Side-chain replacements in a minibinder against a bacterial nucleotidyl transferase domain protein

The target is a bacterial polymerase nucleotidyl transferase domain-containing protein.

Target sequence: MSKVKLQDWISDRIKATPEQIAEYCDRWKITEFALFGSVLRDDFRPDSDIDVLVTFALDRDLTLNSYIKMQEEIEALFKRDVDLVHKQYLKNPFRRHEILKTQQVIYAIRES

Starting minibinder, 64 residues: SEAERAYAELMRYARRFGVPEEDVRRIIEEQDIALLWNTSDRLDENGKIFKKAMLRFFEALQRQ

Predicted starting complex, target first:
């Protein structure tokens, strides 16, 4: 599946290019990277977290140490706090529906 | 120590949000990241706070 273009105003908010995000995703075996929440809305503040929804390759087992490293790297890239949400563990139906309805996918690859 | 203070803060949030102490110990001792994510999803908005407290604790452990 092809990538989605990243609009300039979003790129300015997250301080990162699609290429930087693709490199991060490749390093961590992330097959889909999406933004959601206030970063996509007019109520985004200078101190707001960036909410990110990630999907991993099916055979990826994360350790706690790798999760910590992933978190440190993306916060360093975006220069602000990031809330990483794992799509495969997003099970609350109302929350899942709202996030998937409003997300912006910025990196995706077909695993198969 | 920094790790002891971070653990105390983590446990205060766990109590406030209704996370059993046994679940916190399983995440830490068994490194059960799936339980961390399932717990955070169940907690909705408070899940972000719980995840951050857990990460702060592990970061403090790595620095000692």
């Amino acid at each position: 599946m092809s990538k989605v273009k990243l609009q300039d105003w979003i790129s300015d908010r997250i301080k990162a290019t699609p290429e930087q995000i693709a490199e991060y995703c490749d390093r961590w075996k992330i097959t889909e990277f999406a933004l959601f929440g206030s970063v996509l809305r007019d109520d985004f503040r200078p101190d707001s977290d960036i909410d990110v929804l990630v999907t991993f390759a099916l055979d990826r087992d994360l350790t706690l140490n790798s999760y910590i490293k992933m978190q440190e790297e993306i916060e360093a890239l975006f220069k602000r706090d990031v809330d990483l949400v794992h799509k495969q563990y997003l099970k609350n139906p109302f929350r899942r529906h709202e996030i998937l309805k409003t997300q912006q996918v910025i990196y995706a690859i077909r695993e198969s | 120590s920094e790790a002891e203070r971070a653990y105390a803060e983590l446990m205060r949030y766990a109590r406030r949000f209704g996370v059993p102490e046994e679940d916190v110990r399983r995440i830490i001792e068994e490194q059960d990241i799936a339980l961390l994510w399932n717990t955070s999803d169940r907690l909705d908005e408070n899940g972000k706070i719980f995840k951050k407290a857990m990460l702060r604790f592990f970061e403090a452990l790595q620095r000692q």

All structures and binding outcomes described here are computed predictions, not measurements.

The first variant, W37Y+E59R, leaves predicted affinity about level with that of its parent, the starting design. In binder helix 3, Y37 keeps the tryptophan's contacts with target Y67, H86 and Y89, loses L62 and adds a hydrogen bond to H86. In helix 4, R59 exchanges a like-charge approach to target E72 for salt bridges with E72 and E75. These attractive pairings bring no net benefit, and the parent is kept.

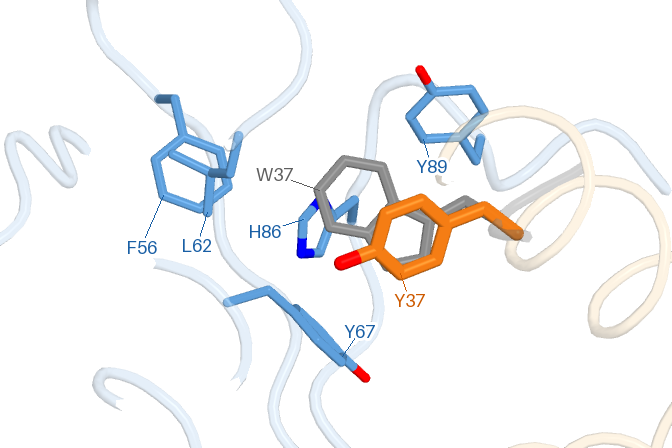
W37Y among target F56, L62, Y67, H86 and Y89, with the old side chain gray, the new one orange and target residues blue. Only one of the repeated predictions is pictured each time, with dashes for its possible hydrogen bonds; a bond that most other predictions lack is treated as absent in the text.

I33L, in helix 3, gives a large predicted loss. The parent's isoleucine lies against a hydrophobic patch formed by target L62, L64 and Y67, whereas the leucine variant cannot be placed on the target with confidence. The two side chains differ only in branching, and without a reliable complex the size of the effect goes unexplained.

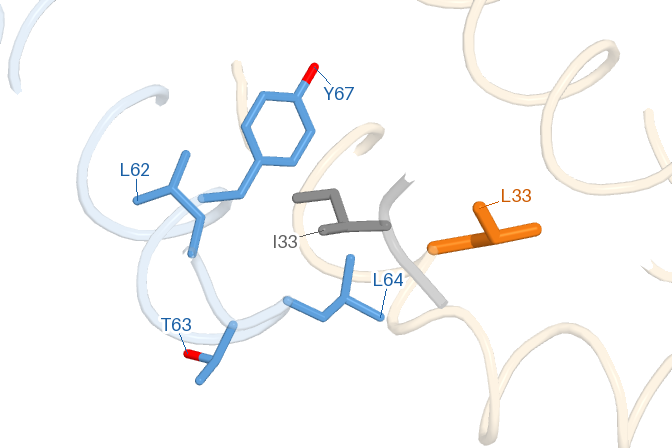
I33L, superimposed on the parent's pose, with target L62, T63, L64 and Y67.

E59R alone is strongly disfavored by the calculation. Removing a negative charge beside target E72 might be expected to help, yet no dependable binding mode emerges. The salt bridges seen when R59 accompanies Y37 are therefore no evidence that the arginine is useful by itself.

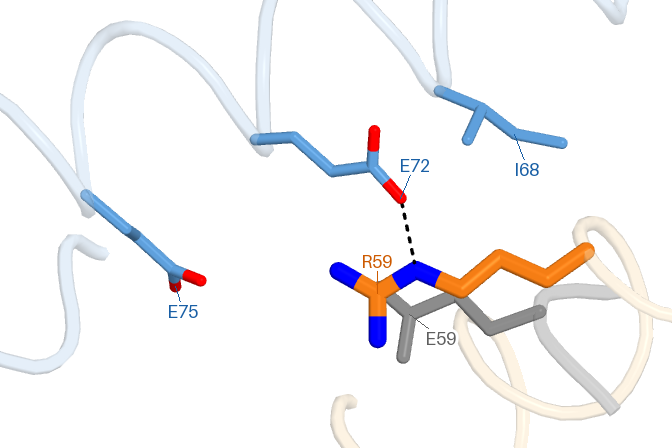
E59R beside target I68, E72 and E75.

With W37L, predicted affinity rises, and this variant becomes the parent. Leucine gives up the contact with target L62 but still meets Y67, H86 and Y89. Elsewhere, binder D41 gains contact with target K91, and binder Q62 with target I68. A compact nonpolar side chain may fit among these rings more easily than the bulky indole, allowing the binder to settle against the target.

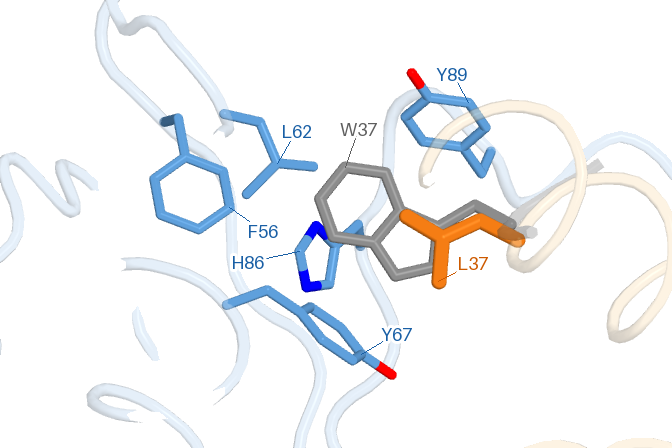
W37L with target F56, L62, Y67, H86 and Y89.

K52M+E59D, both in helix 4, makes the modelled interaction much weaker. Methionine cannot form the salt bridges that K52 makes with target D49 and D81, and aspartate retains the negative charge that sat near target E72. Lost charge pairing is a plausible cause, but the variant's placement is uncertain and the two replacements cannot be separated.

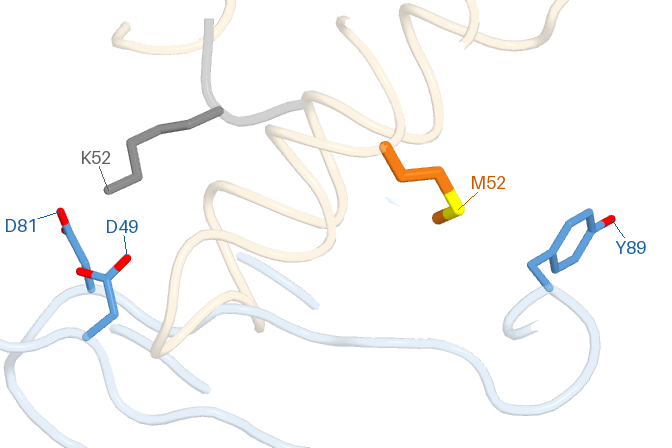
K52M, overlaid on the parent's pose, with target D49, D81 and Y89.

For K51Y+E59Y, predicted affinity falls sharply. In the parent, K51 of helix 4 forms a salt bridge with target D83 and a hydrogen bond to the backbone of L84. Y51 instead rests on target Y67 and hydrogen bonds to Q71, while Y59 lies against target I68 and E72. Binder K48 picks up a bridge to D83, but binder K52 loses its bridge to D81. The new aromatic contacts apparently do not compensate for the disturbed polar network.

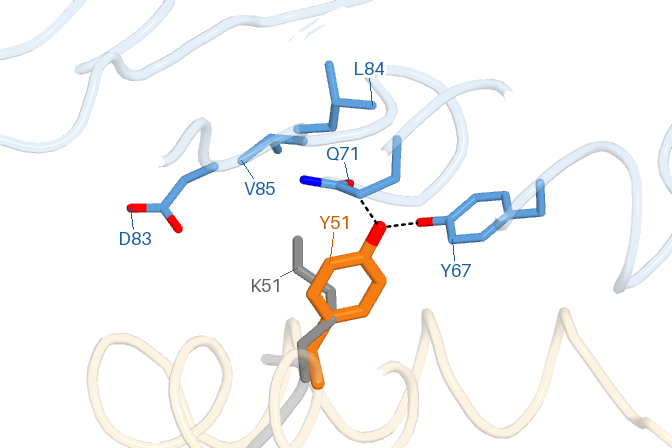
K51Y with target Y67, Q71, D83, L84 and V85.

The single replacement K48N, in helix 4, brings a predicted loss. Asparagine still touches target D83 but lacks the charge for the lysine's salt bridges with target D49 and D51. Binder K52 also leaves target D49 and D81 for E75. This suggests that the target's cluster of aspartates needs a positive partner at binder position 48.

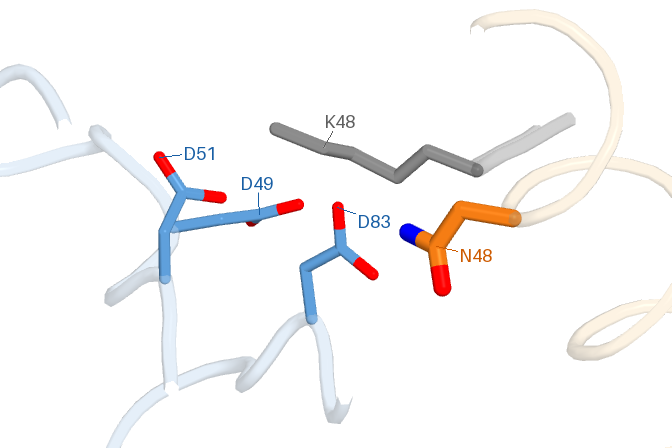
K48N facing target D49, D51 and D83.

I33W is disfavored by the calculation. Tryptophan keeps target L62 and L64, extends to T63, H86 and Y89, and donates a hydrogen bond to the L62 backbone. However, it loses target Y67, as does binder L36, and binder Q62 separates from target I68. The large ring may suit this patch less well than an aliphatic side chain, despite touching more of the target.

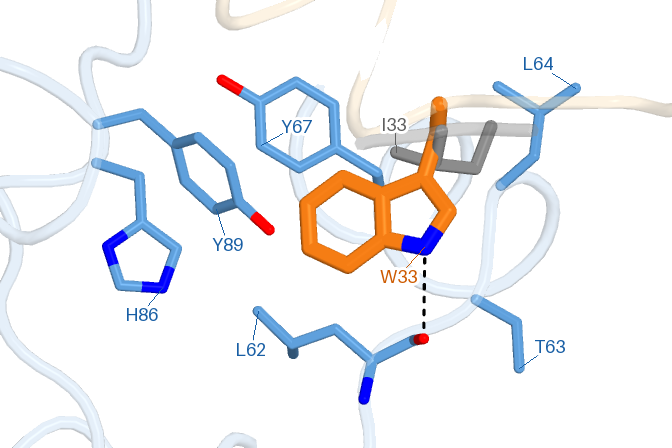
I33W among target L62, T63, L64, Y67, H86 and Y89.

L37E+K48A produces a large predicted loss. E37 hydrogen bonds to target Y67 and stays against H86 and Y89, but placing a carboxylate among these rings probably carries a cost in shedding water. A48 keeps only the contact with target D83, without either salt bridge, and binder I33 loses target L64. Both replacements may contribute, in unknown proportions.

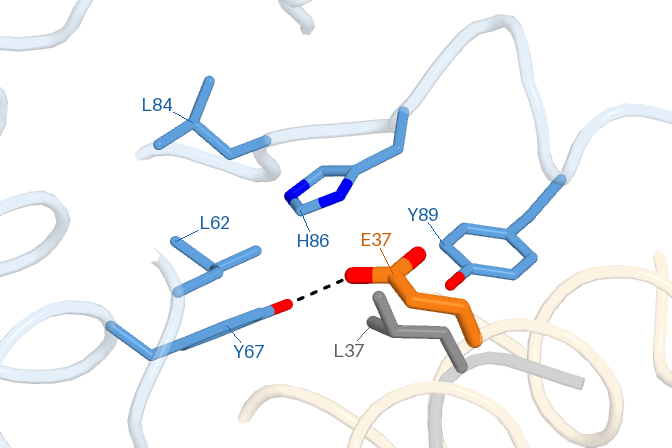
L37E with target L62, Y67, L84, H86 and Y89.

When helix 3 carries A34W+L37Y, the modelled interaction gets far weaker. W34 adds target H86 to the alanine's contact with Y89, and Y37 touches the same residues as the leucine. The contacts that arrived with W37L, from binder D41 to target K91 and binder Q62 to target I68, both disappear. Two large rings about one helical turn apart may crowd this surface.

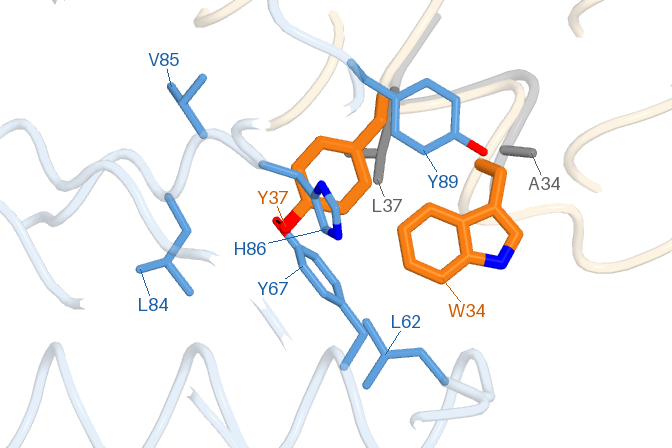
L37Y and A34W with target L62, Y67, L84, V85, H86 and Y89.

K51L+F58Y lowers predicted affinity. L51 leans on target Y67 but cannot reproduce the lysine's bonds to D83 and the L84 backbone. Farther along helix 4, Y58 covers target L64 and I68 as the phenylalanine does, while binder I33 shifts from target Y67 to T63. Losing the lysine's polar bonds is a reasonable explanation, although the added hydroxyl beside a nonpolar surface could also matter.

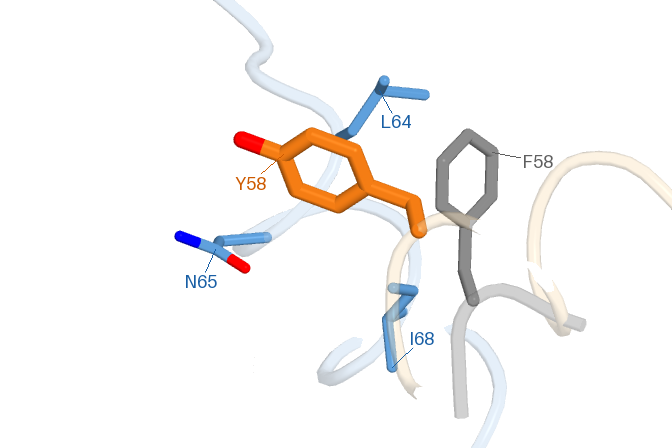
F58Y beside target L64, N65 and I68.

F58L is favored by the calculation and is carried forward with W37L in the new parent. Leucine retains the contacts with target L64 and I68. Binder I33 now reaches target T63, K51 hydrogen bonds to target Y67, and R56 pairs with target E75, so the smaller side chain may permit a closer overall fit. Binder L36 loses target Y67 here, as it does in several disfavored variants, which suggests that this contact is dispensable.

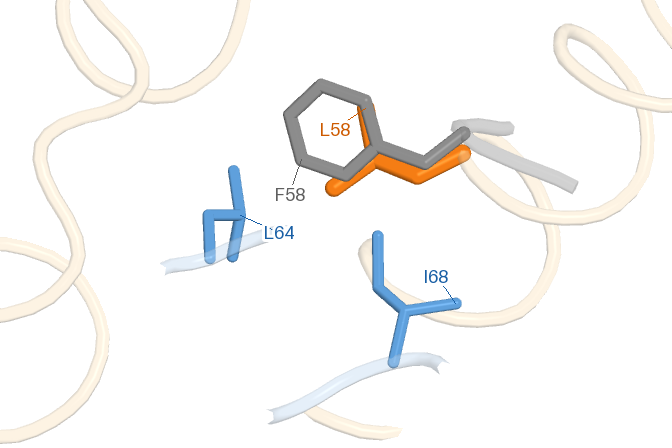
F58L against target L64 and I68.

Q31G, in the loop before helix 3, leaves the modelled interaction essentially unchanged. Glutamine rests against target L64, which glycine only grazes, and the bridge from binder R56 to target E75 is lost. Neither contact seems to contribute much, and the parent retains Q31.

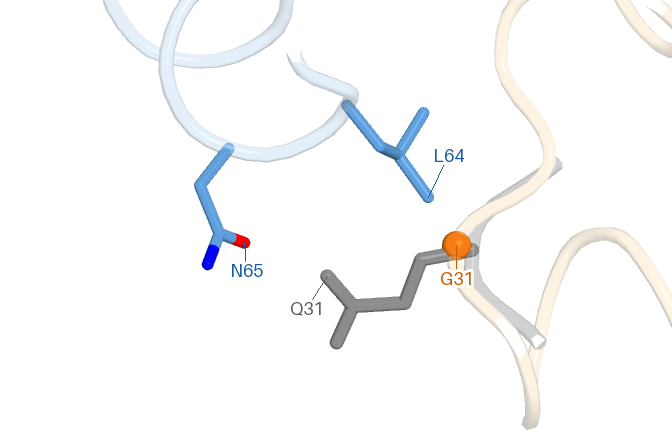
Q31G near target L64 and N65.

With L37P, predicted affinity falls steeply. The leucine sits against target Y67, H86 and Y89, but the proline variant yields no trustworthy complex. Proline lacks the backbone amide hydrogen that a helix uses, so a distortion of helix 3 is a likely reason.

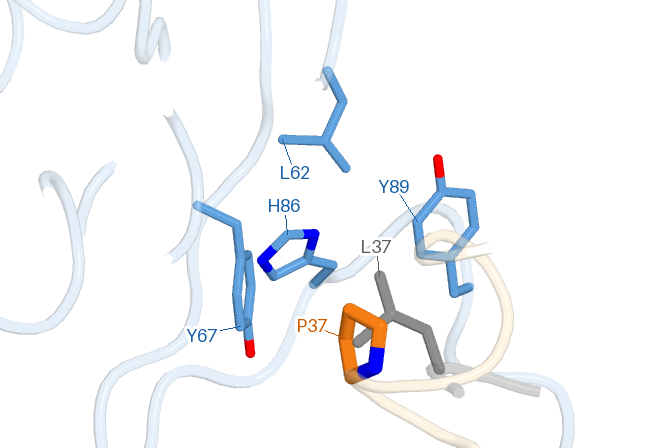
L37P with target L62, Y67, H86 and Y89.

A34Y+L55R results in a predicted loss. Y34 stays on target Y89 and adds a hydrogen bond to the L62 backbone. In helix 4, R55 keeps target Q71 and forms a salt bridge with E75, but gives up the leucine's contact with Y67. Binder L37 and K51 also lose that tyrosine, although L36 regains it. Poorer packing around Y67 may outweigh the new polar bonds, but neither replacement is tested alone.

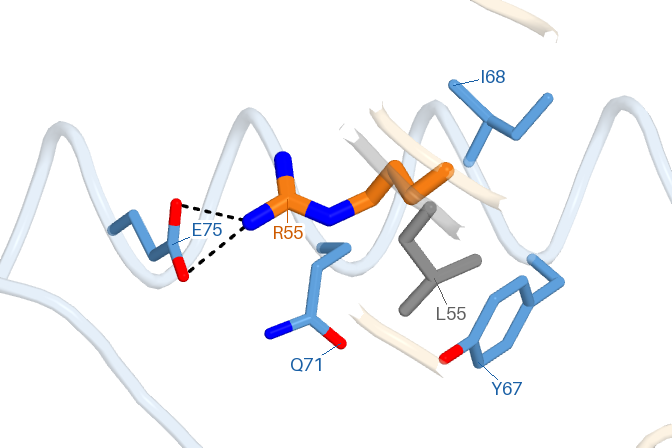
L55R with target Y67, I68, Q71 and E75.

K48M weakens the modelled interaction. Methionine is similar in length to lysine and still touches target D49 and D83, but the salt bridges to target D49 and D51 are gone, as are those from binder R56 to target E75 and D81. Together with K48N, this implies that the charge at position 48 matters beyond its shape.

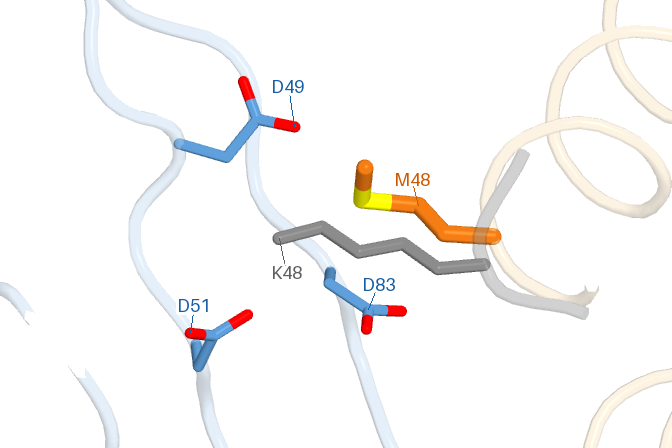
K48M facing target D49, D51 and D83.

I33L+E59Q gives a predicted gain, and both replacements enter the parent. L33 contacts target L62, T63, L64 and Y67, just as the isoleucine does. Q59 remains against target E72, adds I68 and removes a negative charge from beside E72 and E75. Relief of that repulsion is a plausible source of the gain, but no variant isolates it. I33L alone is strongly disfavored in the starting design, so its effect appears to depend on the surrounding sequence.

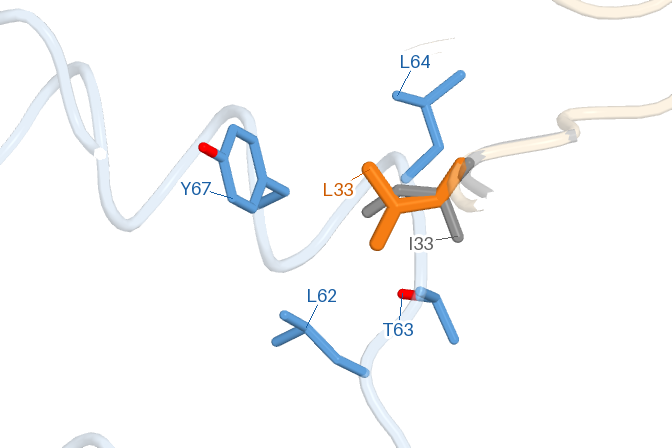
I33L among target L62, T63, L64 and Y67.

D44E, in the loop between helices 3 and 4, has no appreciable effect on predicted affinity. The longer side chain trades a salt bridge with target R95 for a hydrogen bond to N92, and binder Q62 gains contact with target I68. The exchanges appear to balance, and D44 is kept.

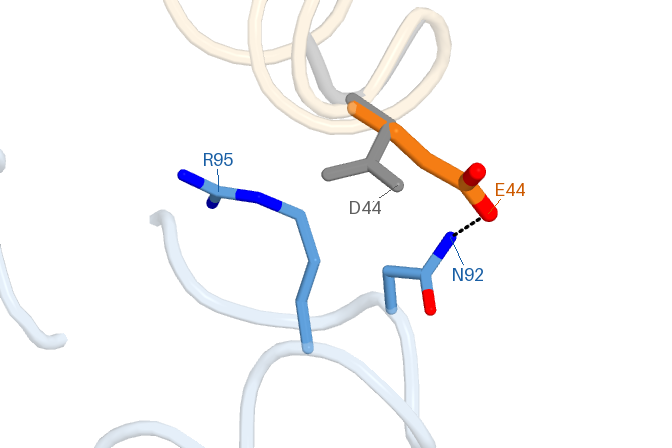
D44E beside target N92 and R95.

N38Y+L58Y is disfavored by the calculation. In helix 3, Y38 lies on target Y89 as the asparagine does. Y58 keeps target L64 and I68, and binder Q59 gains a hydrogen bond to target E72. These contacts do not explain the loss, although it would be consistent with the preference for a smaller side chain at position 58 suggested by F58L.

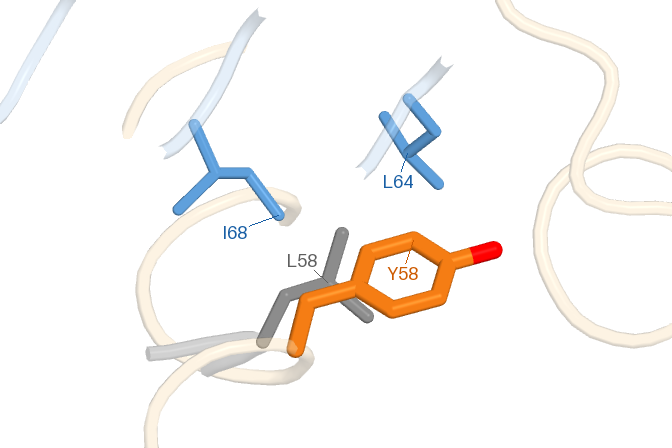
L58Y against target L64 and I68.

The best design overall carries I33L+W37L+F58L+E59Q. Its predicted affinity is far higher than that of the starting design, and its interface is modelled with confidence.

Final sequence: SEAERAYAELMRYARRFGVPEEDVRRIIEEQDLALLLNTSDRLDENGKIFKKAMLRFLQALQRQ

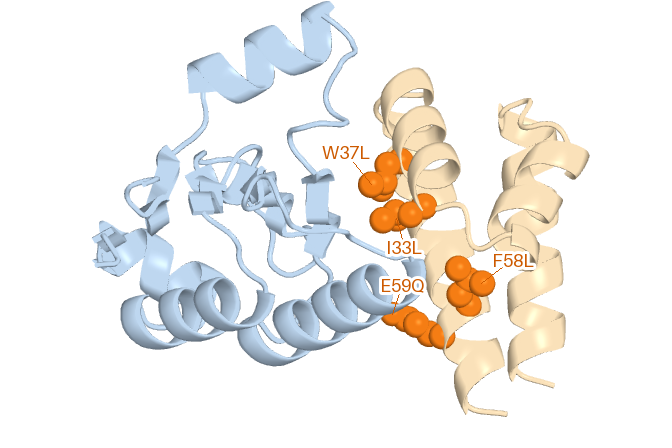
The whole final complex, with the target pale blue, the binder pale orange and the side chains that differ from the start as orange spheres.

Against this target, the predictions favor medium-sized aliphatic side chains on the nonpolar faces of helices 3 and 4. Binder position 33 covers target L62, T63, L64 and Y67, position 37 meets Y67, H86 and Y89, position 55 lies on Y67 and Q71, and position 58 covers L64 and I68. All four are leucine in the best design. Single replacements support that choice at 37 and 58, whereas leucine at 33 depends on context and the evidence at 55 comes from a paired change.

The predictions also favor positive charge opposite the target's aspartates. The clearest case is binder K48, paired with target D49 and D51. Combined replacements point the same way for binder K51, against target D83 and the L84 backbone, and for binder K52, against target D81. Near target E72, neutral glutamine at binder position 59 is part of the favored combination, while arginine brings no predicted gain. Binder D41 engages target R95 and the backbone of K91 and N92, although its importance is untested, and loop positions 31 and 44 tolerate the replacements tried.

The calculations argue against neutralizing the interface lysines, placing proline at 37 or putting tryptophan at 33. With less certainty, because the changes come in pairs, they also disfavor charge at 37 or 55 and added aromatic bulk at 34, 38 or 58. Across these variants, compact hydrophobic packing and preserved lysine salt bridges are better guides to predicted affinity than additional contacts.